User: The target is the U-box domain of putative U-box domain-containing protein 58 from Arabidopsis thaliana.

Target sequence: QPPSSFFCPITQEVMKDPHFAADGFTYEAESIRKWLSTGHQTSPMTNLRLSHLTLVPNRALRSAIEELV

Starting antibody Fv, numbered sequentially along each chain: VH: QITLKESGPTLVKPTQTLTLTCTFSGFSLSDDYVGVSWIRQPPGKALEWLASINWNDEKRNNPSLKSRLTVTKDTSKNQVVLTMTNMDPVDTATYYCARGNRVAAGPGAFDIWGQGTLVTVSS VL: DIQMTQSPSSLSTSVGDRVTITCRASQDNRFRFAWYQQKPGKAPKLLIYALSNLASGVASRFSGSGSGTDFTFTISSLQPEDVATYFCQQADPLSITFGQGTKLEIK

Structure prediction before any mutation:
Amino acid sequence: QPPSSFFCPITQEVMKDPHFAADGFTYEAESIRKWLSTGHQTSPMTNLRLSHLTLVPNRALRSAIEELV
Amino acid sequence: QITLKESGPTLVKPTQTLTLTCTFSGFSLSDDYVGVSWIRQPPGKALEWLASINWNDEKRNNPSLKSRLTVTKDTSKNQVVLTMTNMDPVDTATYYCARGNRVAAGPGAFDIWGQGTLVTVSS
Amino acid sequence: DIQMTQSPSSLSTSVGDRVTITCRASQDNRFRFAWYQQKPGKAPKLLIYALSNLASGVASRFSGSGSGTDFTFTISSLQPEDVATYFCQQADPLSITFGQGTKLEIK
């Protein structure tokens, strides 16, 4: 059973390419990019406007997820 | 106008399989960020989440009932079907289907509910 | 599985009073937290989602807040139409659980 932290809040699937957003939460990169590109400049978790749109790889979480495979 | 409606048998004998259909309108499971879930409520008791199926084909079953539940969708008919095996009198409850929408209600909340259907399990 | 402890189980108060209902979660999951109103014979109605966001069409007297594992729902000034049972809900990716409910009545 994967830990809850491995699941993307948008897709509810285990992430392959986890990225931090400005809200401090981690998402599947392709999914958060799509969320932001379709005019949602808000956090999927809080519905508050994000301070910036830069996404940063979550390398530690990616490594943990890859050990599950 | 967004609506969901539950249909199926209202009386089921112990050990039988329950099949319920949620028919909805005003949205499609091909729309991004939407999902349909089944939730039940025994008389006078708390709500219990059963299963979810989302636009991206992701499915989730309540772990305590996992082997008894199957959820499927037919996007062209705007339907979601719940199958629950080996029914027991403790499964007597009102069964609801409800919509989730990441945009309208964030992760995990249900913004629009069907009216519910009471299913009684009795010999 | 995240357990939810909701209190009080029932509450009787007067029109115009401030109402406070609390839920305690076994784990911090604060932004996946919602509150519902349910009237007898009716389906639940979403009031608050993602901890503190007011759902569409919901009166501003309703609010939600929380810190850590303690979550609070407030009606700032109780109205007669607010007689109902109120439930909290959390949505961990592995499971969704609801509080036991608080039955709210007017004296």

All structures are computer models, and their binding effects are predicted rather than measured.

The first design is VL Y49I+A50V. VL Tyr49 rests against and hydrogen-bonds to target Asn47, while VL Ala50 grazes target Met45 and Thr46. Might this variant be expected to bind more poorly?

Model: Yes, far poorer binding is expected, so the start remains the reference. No reliable bound structure emerges. Losing the hydrogen bond or crowding VL position 50 could be responsible.

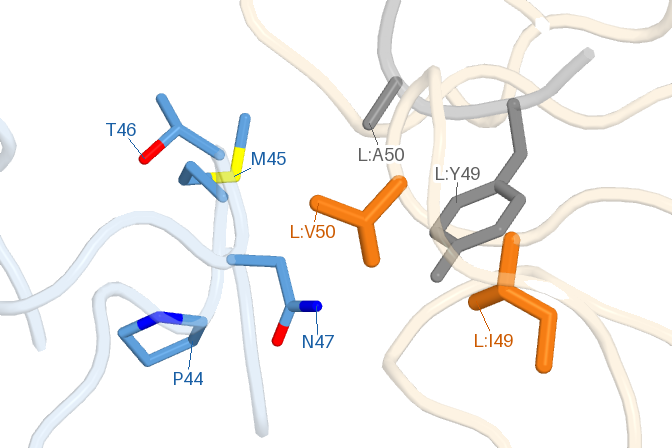
VL Y49I+A50V near target Met45, Thr46 and Asn47, with old side chains gray, new ones orange and target residues blue. Only one of the repeated predictions is pictured each time, with dashes for its possible hydrogen bonds; the description keeps to bonds found in a majority of the models.

User: VH Arg102 hydrogen-bonds to the target backbone at Pro9 and Ile10 and leans on target Trp35. What does VH R102A do to affinity?

Model: It sharply lowers predicted affinity, leaving the binding mode uncertain. Alanine probably gives up too much contact in this background.

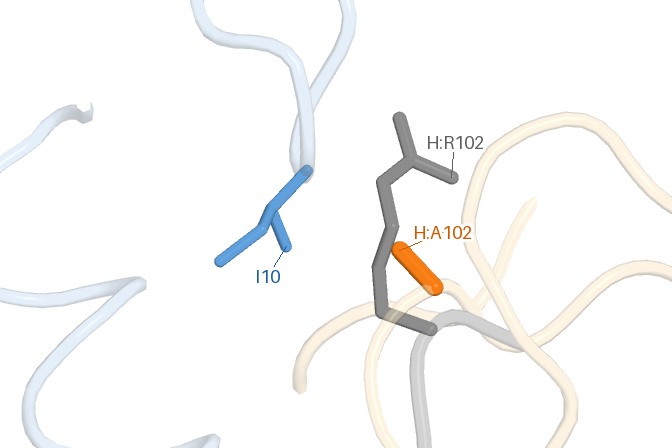
VH R102A near target Ile10, with the old binder superimposed on the new pose.

User: VH Tyr33 touches target Ile10, Trp35 and His40. Would changing it too, in VH Y33F+R102A, be a gain or a loss?

Model: Neither one is predicted, and the reference stays. VH Phe33 meets target Lys34 and Trp35, and VH Ala102 also touches that tryptophan. Since R102A alone fares so badly, Y33F appears to compensate, perhaps because a ring without a hydroxyl suits this nonpolar patch.

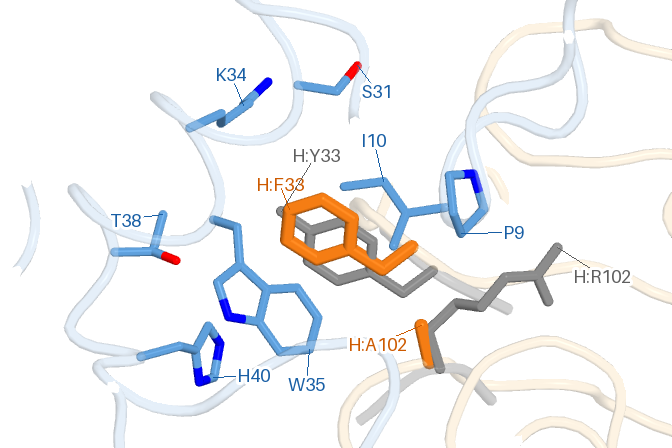
VH Y33F+R102A beside target Ile10, Lys34, Trp35 and His40.

User: VH Pro107 contacts target Met45, VH Ala109 has no consistent partner, and VL Asn53 hydrogen-bonds to target Thr46's backbone. Would VH P107G+A109S with VL N53Y be expected to bind less well than the reference?

Model: Yes, it is predicted to bind much less well. Glycine may loosen the loop, but without a dependable structure or separate variants, no single substitution can be blamed.

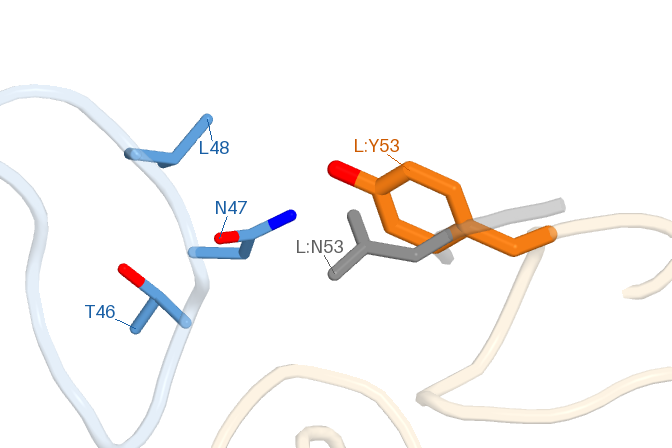
VL N53Y beside target Thr46, Asn47 and Leu48.

User: VL Arg32 lies against target Met45. What's the binding verdict on VL R32T?

Model: Unfavorable: far weaker predicted binding, with no trustworthy placement on the target. Threonine may be too short to cover the methionine as arginine's long chain does.

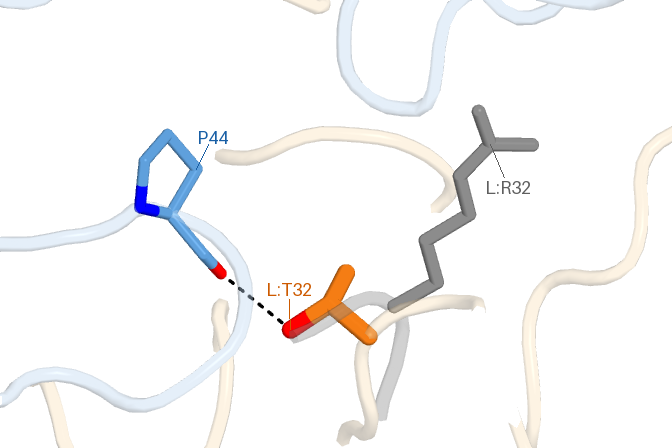
VL R32T near target Pro44, with the old binder superimposed on the new pose.

User: VL Leu94 touches target Gln1 and Phe7. Might VL L94S be expected to bind more poorly?

Model: Yes, much poorer binding is expected. Serine makes no lasting contact, and VH Arg102 leaves target Trp35. The phenylalanine probably needs cover from a larger side chain.

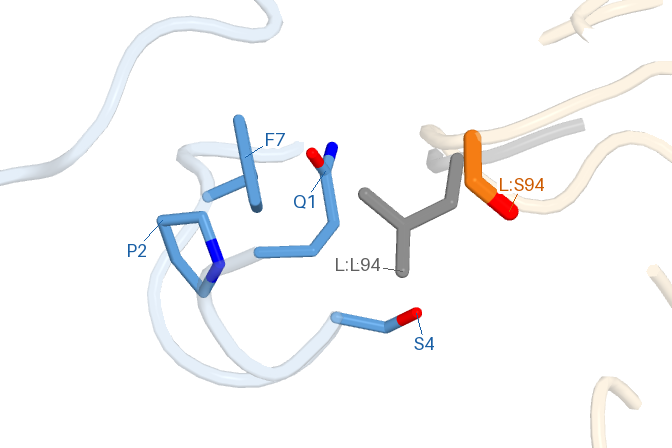
VL L94S beside target Gln1, Ser4 and Phe7.

User: What does VH R102N do to affinity, replacing the arginine at target Pro9, Ile10 and Trp35?

Model: It lowers predicted affinity steeply, and the new contacts are uncertain. Short, polar asparagine likely supplies neither arginine's reach nor a nonpolar surface for the tryptophan.

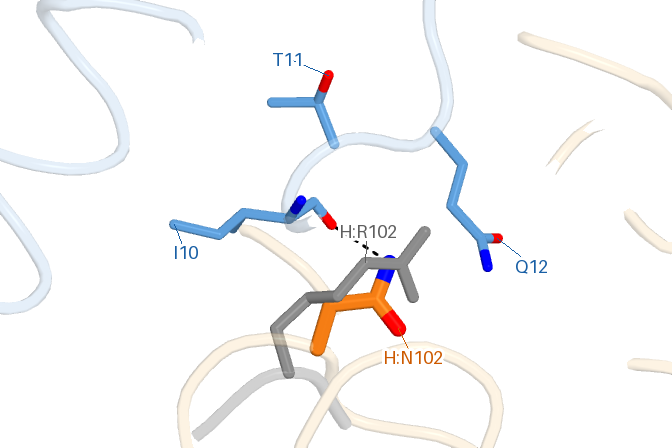
VH R102N near target Ile10, Thr11 and Gln12, with the old binder overlaid on the new pose.

User: VH Asp32 forms a salt bridge with target Lys34, and VL Asp92 hydrogen-bonds to target Ser4. Would VH D32P+R102A with VL D92S be a gain or a loss?

Model: A large predicted loss, with no clear binding mode. VH R102A alone already does that, so little can be inferred about either aspartate.

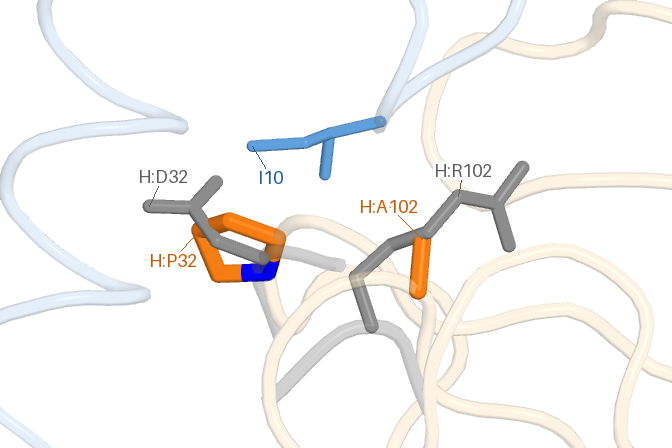
VH D32P+R102A near target Ile10, with the old binder overlaid on the new pose.

User: VL Phe31 contacts target Phe25, Met45 and Thr46, while VL Ile96 has no regular partner. Would VL F31Y+I96Y with VH Y33F be expected to bind less well than the reference?

Model: No; it is predicted to bind slightly better, and becomes the reference. VH Phe33 sits against target Ile10, Lys34 and Trp35, and VL Tyr31 against target Phe25 and Thr46. VL Tyr96 reaches far enough to hydrogen-bond to target Gln12, which may help, though its contribution is not isolated.

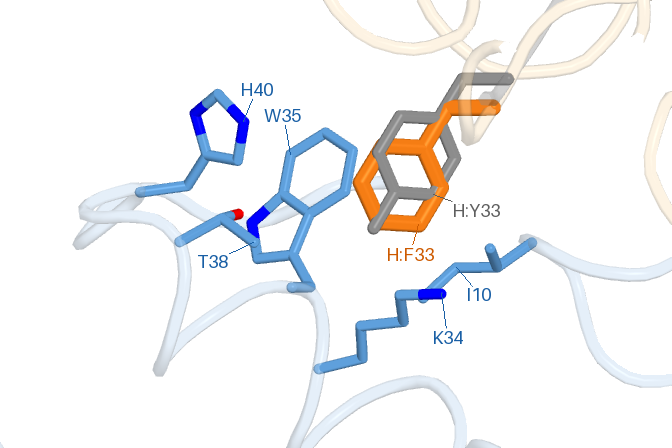
VH Y33F beside target Ile10, Lys34 and Trp35.

User: VH Arg102 now contacts target Ile10, Gln12 and Trp35; VL Asn53 bonds to target Thr46 and Asn47; and VL Leu94 touches target Gln1, Ser4 and Phe7. What's the verdict on VH R102A with VL N53F+L94R?

Model: Mildly unfavorable: slightly weaker predicted binding, so the reference holds. VH Ala102 only brushes target Trp35, VL Phe53 rests on target Asn47 and Leu48, and VL Arg94 adds target Pro3. Lost hydrogen bonds may outweigh the added packing, with VH Phe33 perhaps cushioning the alanine again.

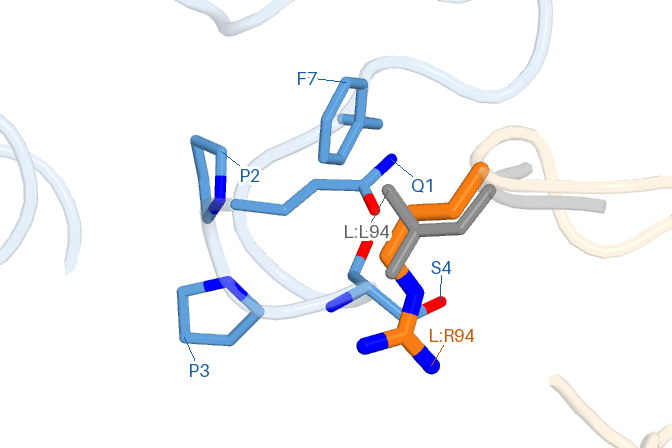
VL L94R beside target Gln1, Pro3, Ser4 and Phe7.

User: VH Val103, next to that VH arginine, touches target Trp35 and His40. Might VH R102I+V103E be expected to bind more poorly?

Model: No; it is predicted to bind better and becomes the reference. VH Ile102 nestles against target Ile10, Trp35 and Pro44, while VH Glu103 keeps valine's contacts and hydrogen-bonds to target His40. Nonpolar bulk apparently can replace arginine's hydrogen bonds, although the credit belongs to the pair.

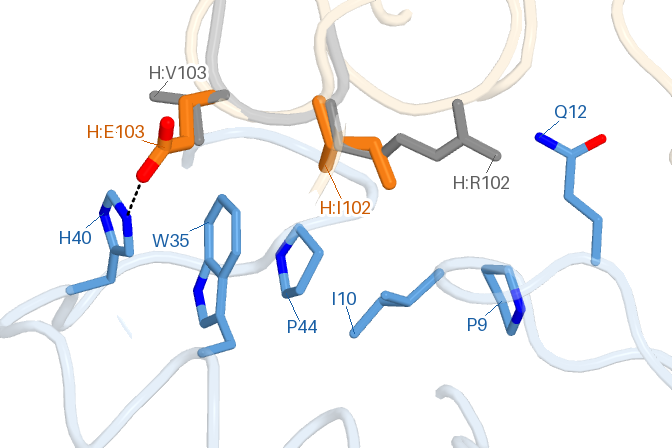
VH R102I+V103E among target Ile10, Trp35, His40 and Pro44.

User: VL Pro93 sits against target Ser4 and Phe7. What does VL P93S do to affinity?

Model: It raises predicted affinity slightly, giving a new reference. VL Ser93 still touches target Phe7, and its backbone hydrogen-bonds to target Ser4 and Gln12. VH Asn54 and Arg60 also gain bonds to that glutamine. Removing proline frees a backbone NH and may let the loop settle.

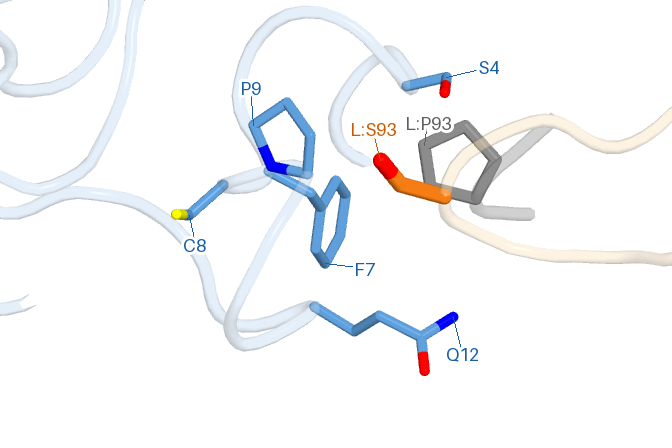
VL P93S beside target Ser4, Phe7 and Gln12.

User: That serine and VL Leu94 both contact target Ser4 and Phe7. Would VL S93P+L94R be a gain or a loss?

Model: Neither one, by prediction, so the reference is kept. VL Pro93 touches target Phe7 and Gln12 without serine's hydrogen bonds. VL Arg94 keeps leucine's contacts, adds target Gln1 and Pro3, and bonds to target Pro2's backbone, possibly offsetting proline's small cost.

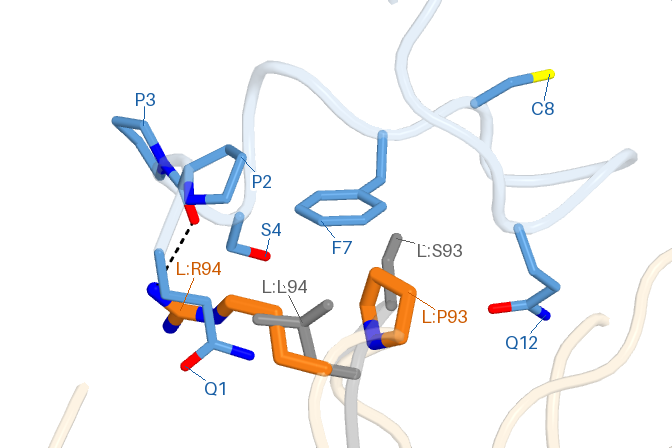
VL S93P+L94R along target Gln1 through Ser4, Phe7 and Gln12.

User: VH Arg60, like VL Ser93, hydrogen-bonds to target Gln12. Would VH R60L with VL S93Y be expected to bind less well than the reference?

Model: Yes, its predicted binding is weaker. VH Leu60 scarcely reaches target Gln12. VL Tyr93 keeps its backbone bond there and spreads over target Ser4, Phe7, Cys8 and Pro9, but loses the bond to that serine. Either lost hydrogen bond could matter.

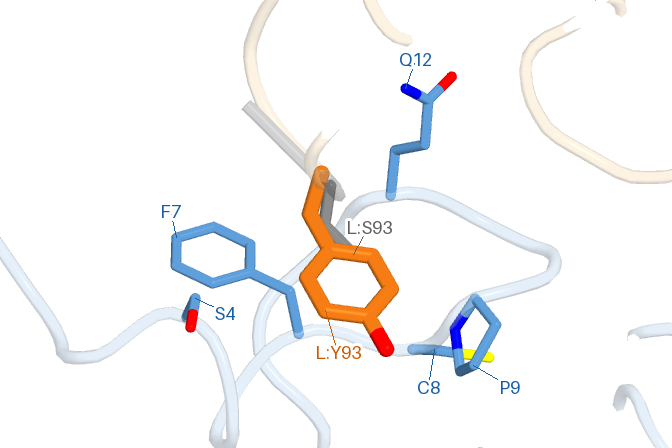
VL S93Y beside target Ser4, Phe7, Cys8, Pro9 and Gln12.

User: Which design comes out best overall?

Model: The one carrying VH Y33F+R102I+V103E and VL F31Y+P93S+I96Y. Its interface is confidently modelled, and its predicted binding is far better than the start's.

Its sequence: VH: QITLKESGPTLVKPTQTLTLTCTFSGFSLSDDFVGVSWIRQPPGKALEWLASINWNDEKRNNPSLKSRLTVTKDTSKNQVVLTMTNMDPVDTATYYCARGNIEAAGPGAFDIWGQGTLVTVSS VL: DIQMTQSPSSLSTSVGDRVTITCRASQDNRYRFAWYQQKPGKAPKLLIYALSNLASGVASRFSGSGSGTDFTFTISSLQPEDVATYFCQQADSLSYTFGQGTKLEIK

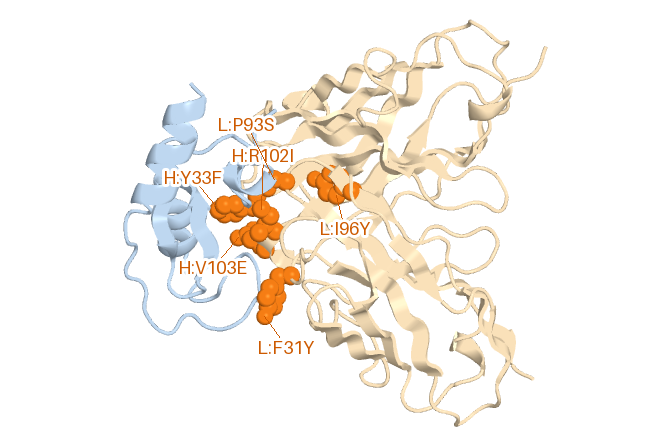
The whole complex, with the target pale blue, the binder pale orange and side chains differing from the start as orange spheres.

User: What does this target want from a binder?

Model: Around target Ile10, Trp35 and Pro44, the predictions favor nonpolar side chains, VH Phe33 and Ile102, with VH Glu103 as a polar partner for target His40. They favor hydrogen bonds to target Gln12 from VH Asn54 and Arg60 and VL Ser93 and Tyr96. Target Phe7 prefers cover from leucine, or possibly arginine, at VL position 94. Along target Met45 to Asn47, the favored design keeps an aromatic ring at VL position 31, packing from VL Arg32 and VH Pro107, and hydrogen bonds from VL Tyr49 and Asn53. Several of these preferences rest on combined substitutions.

The clearest predicted hazards are short replacements: threonine at VL position 32, serine at VL position 94, and alanine or asparagine at VH position 102 while VH Tyr33 remains.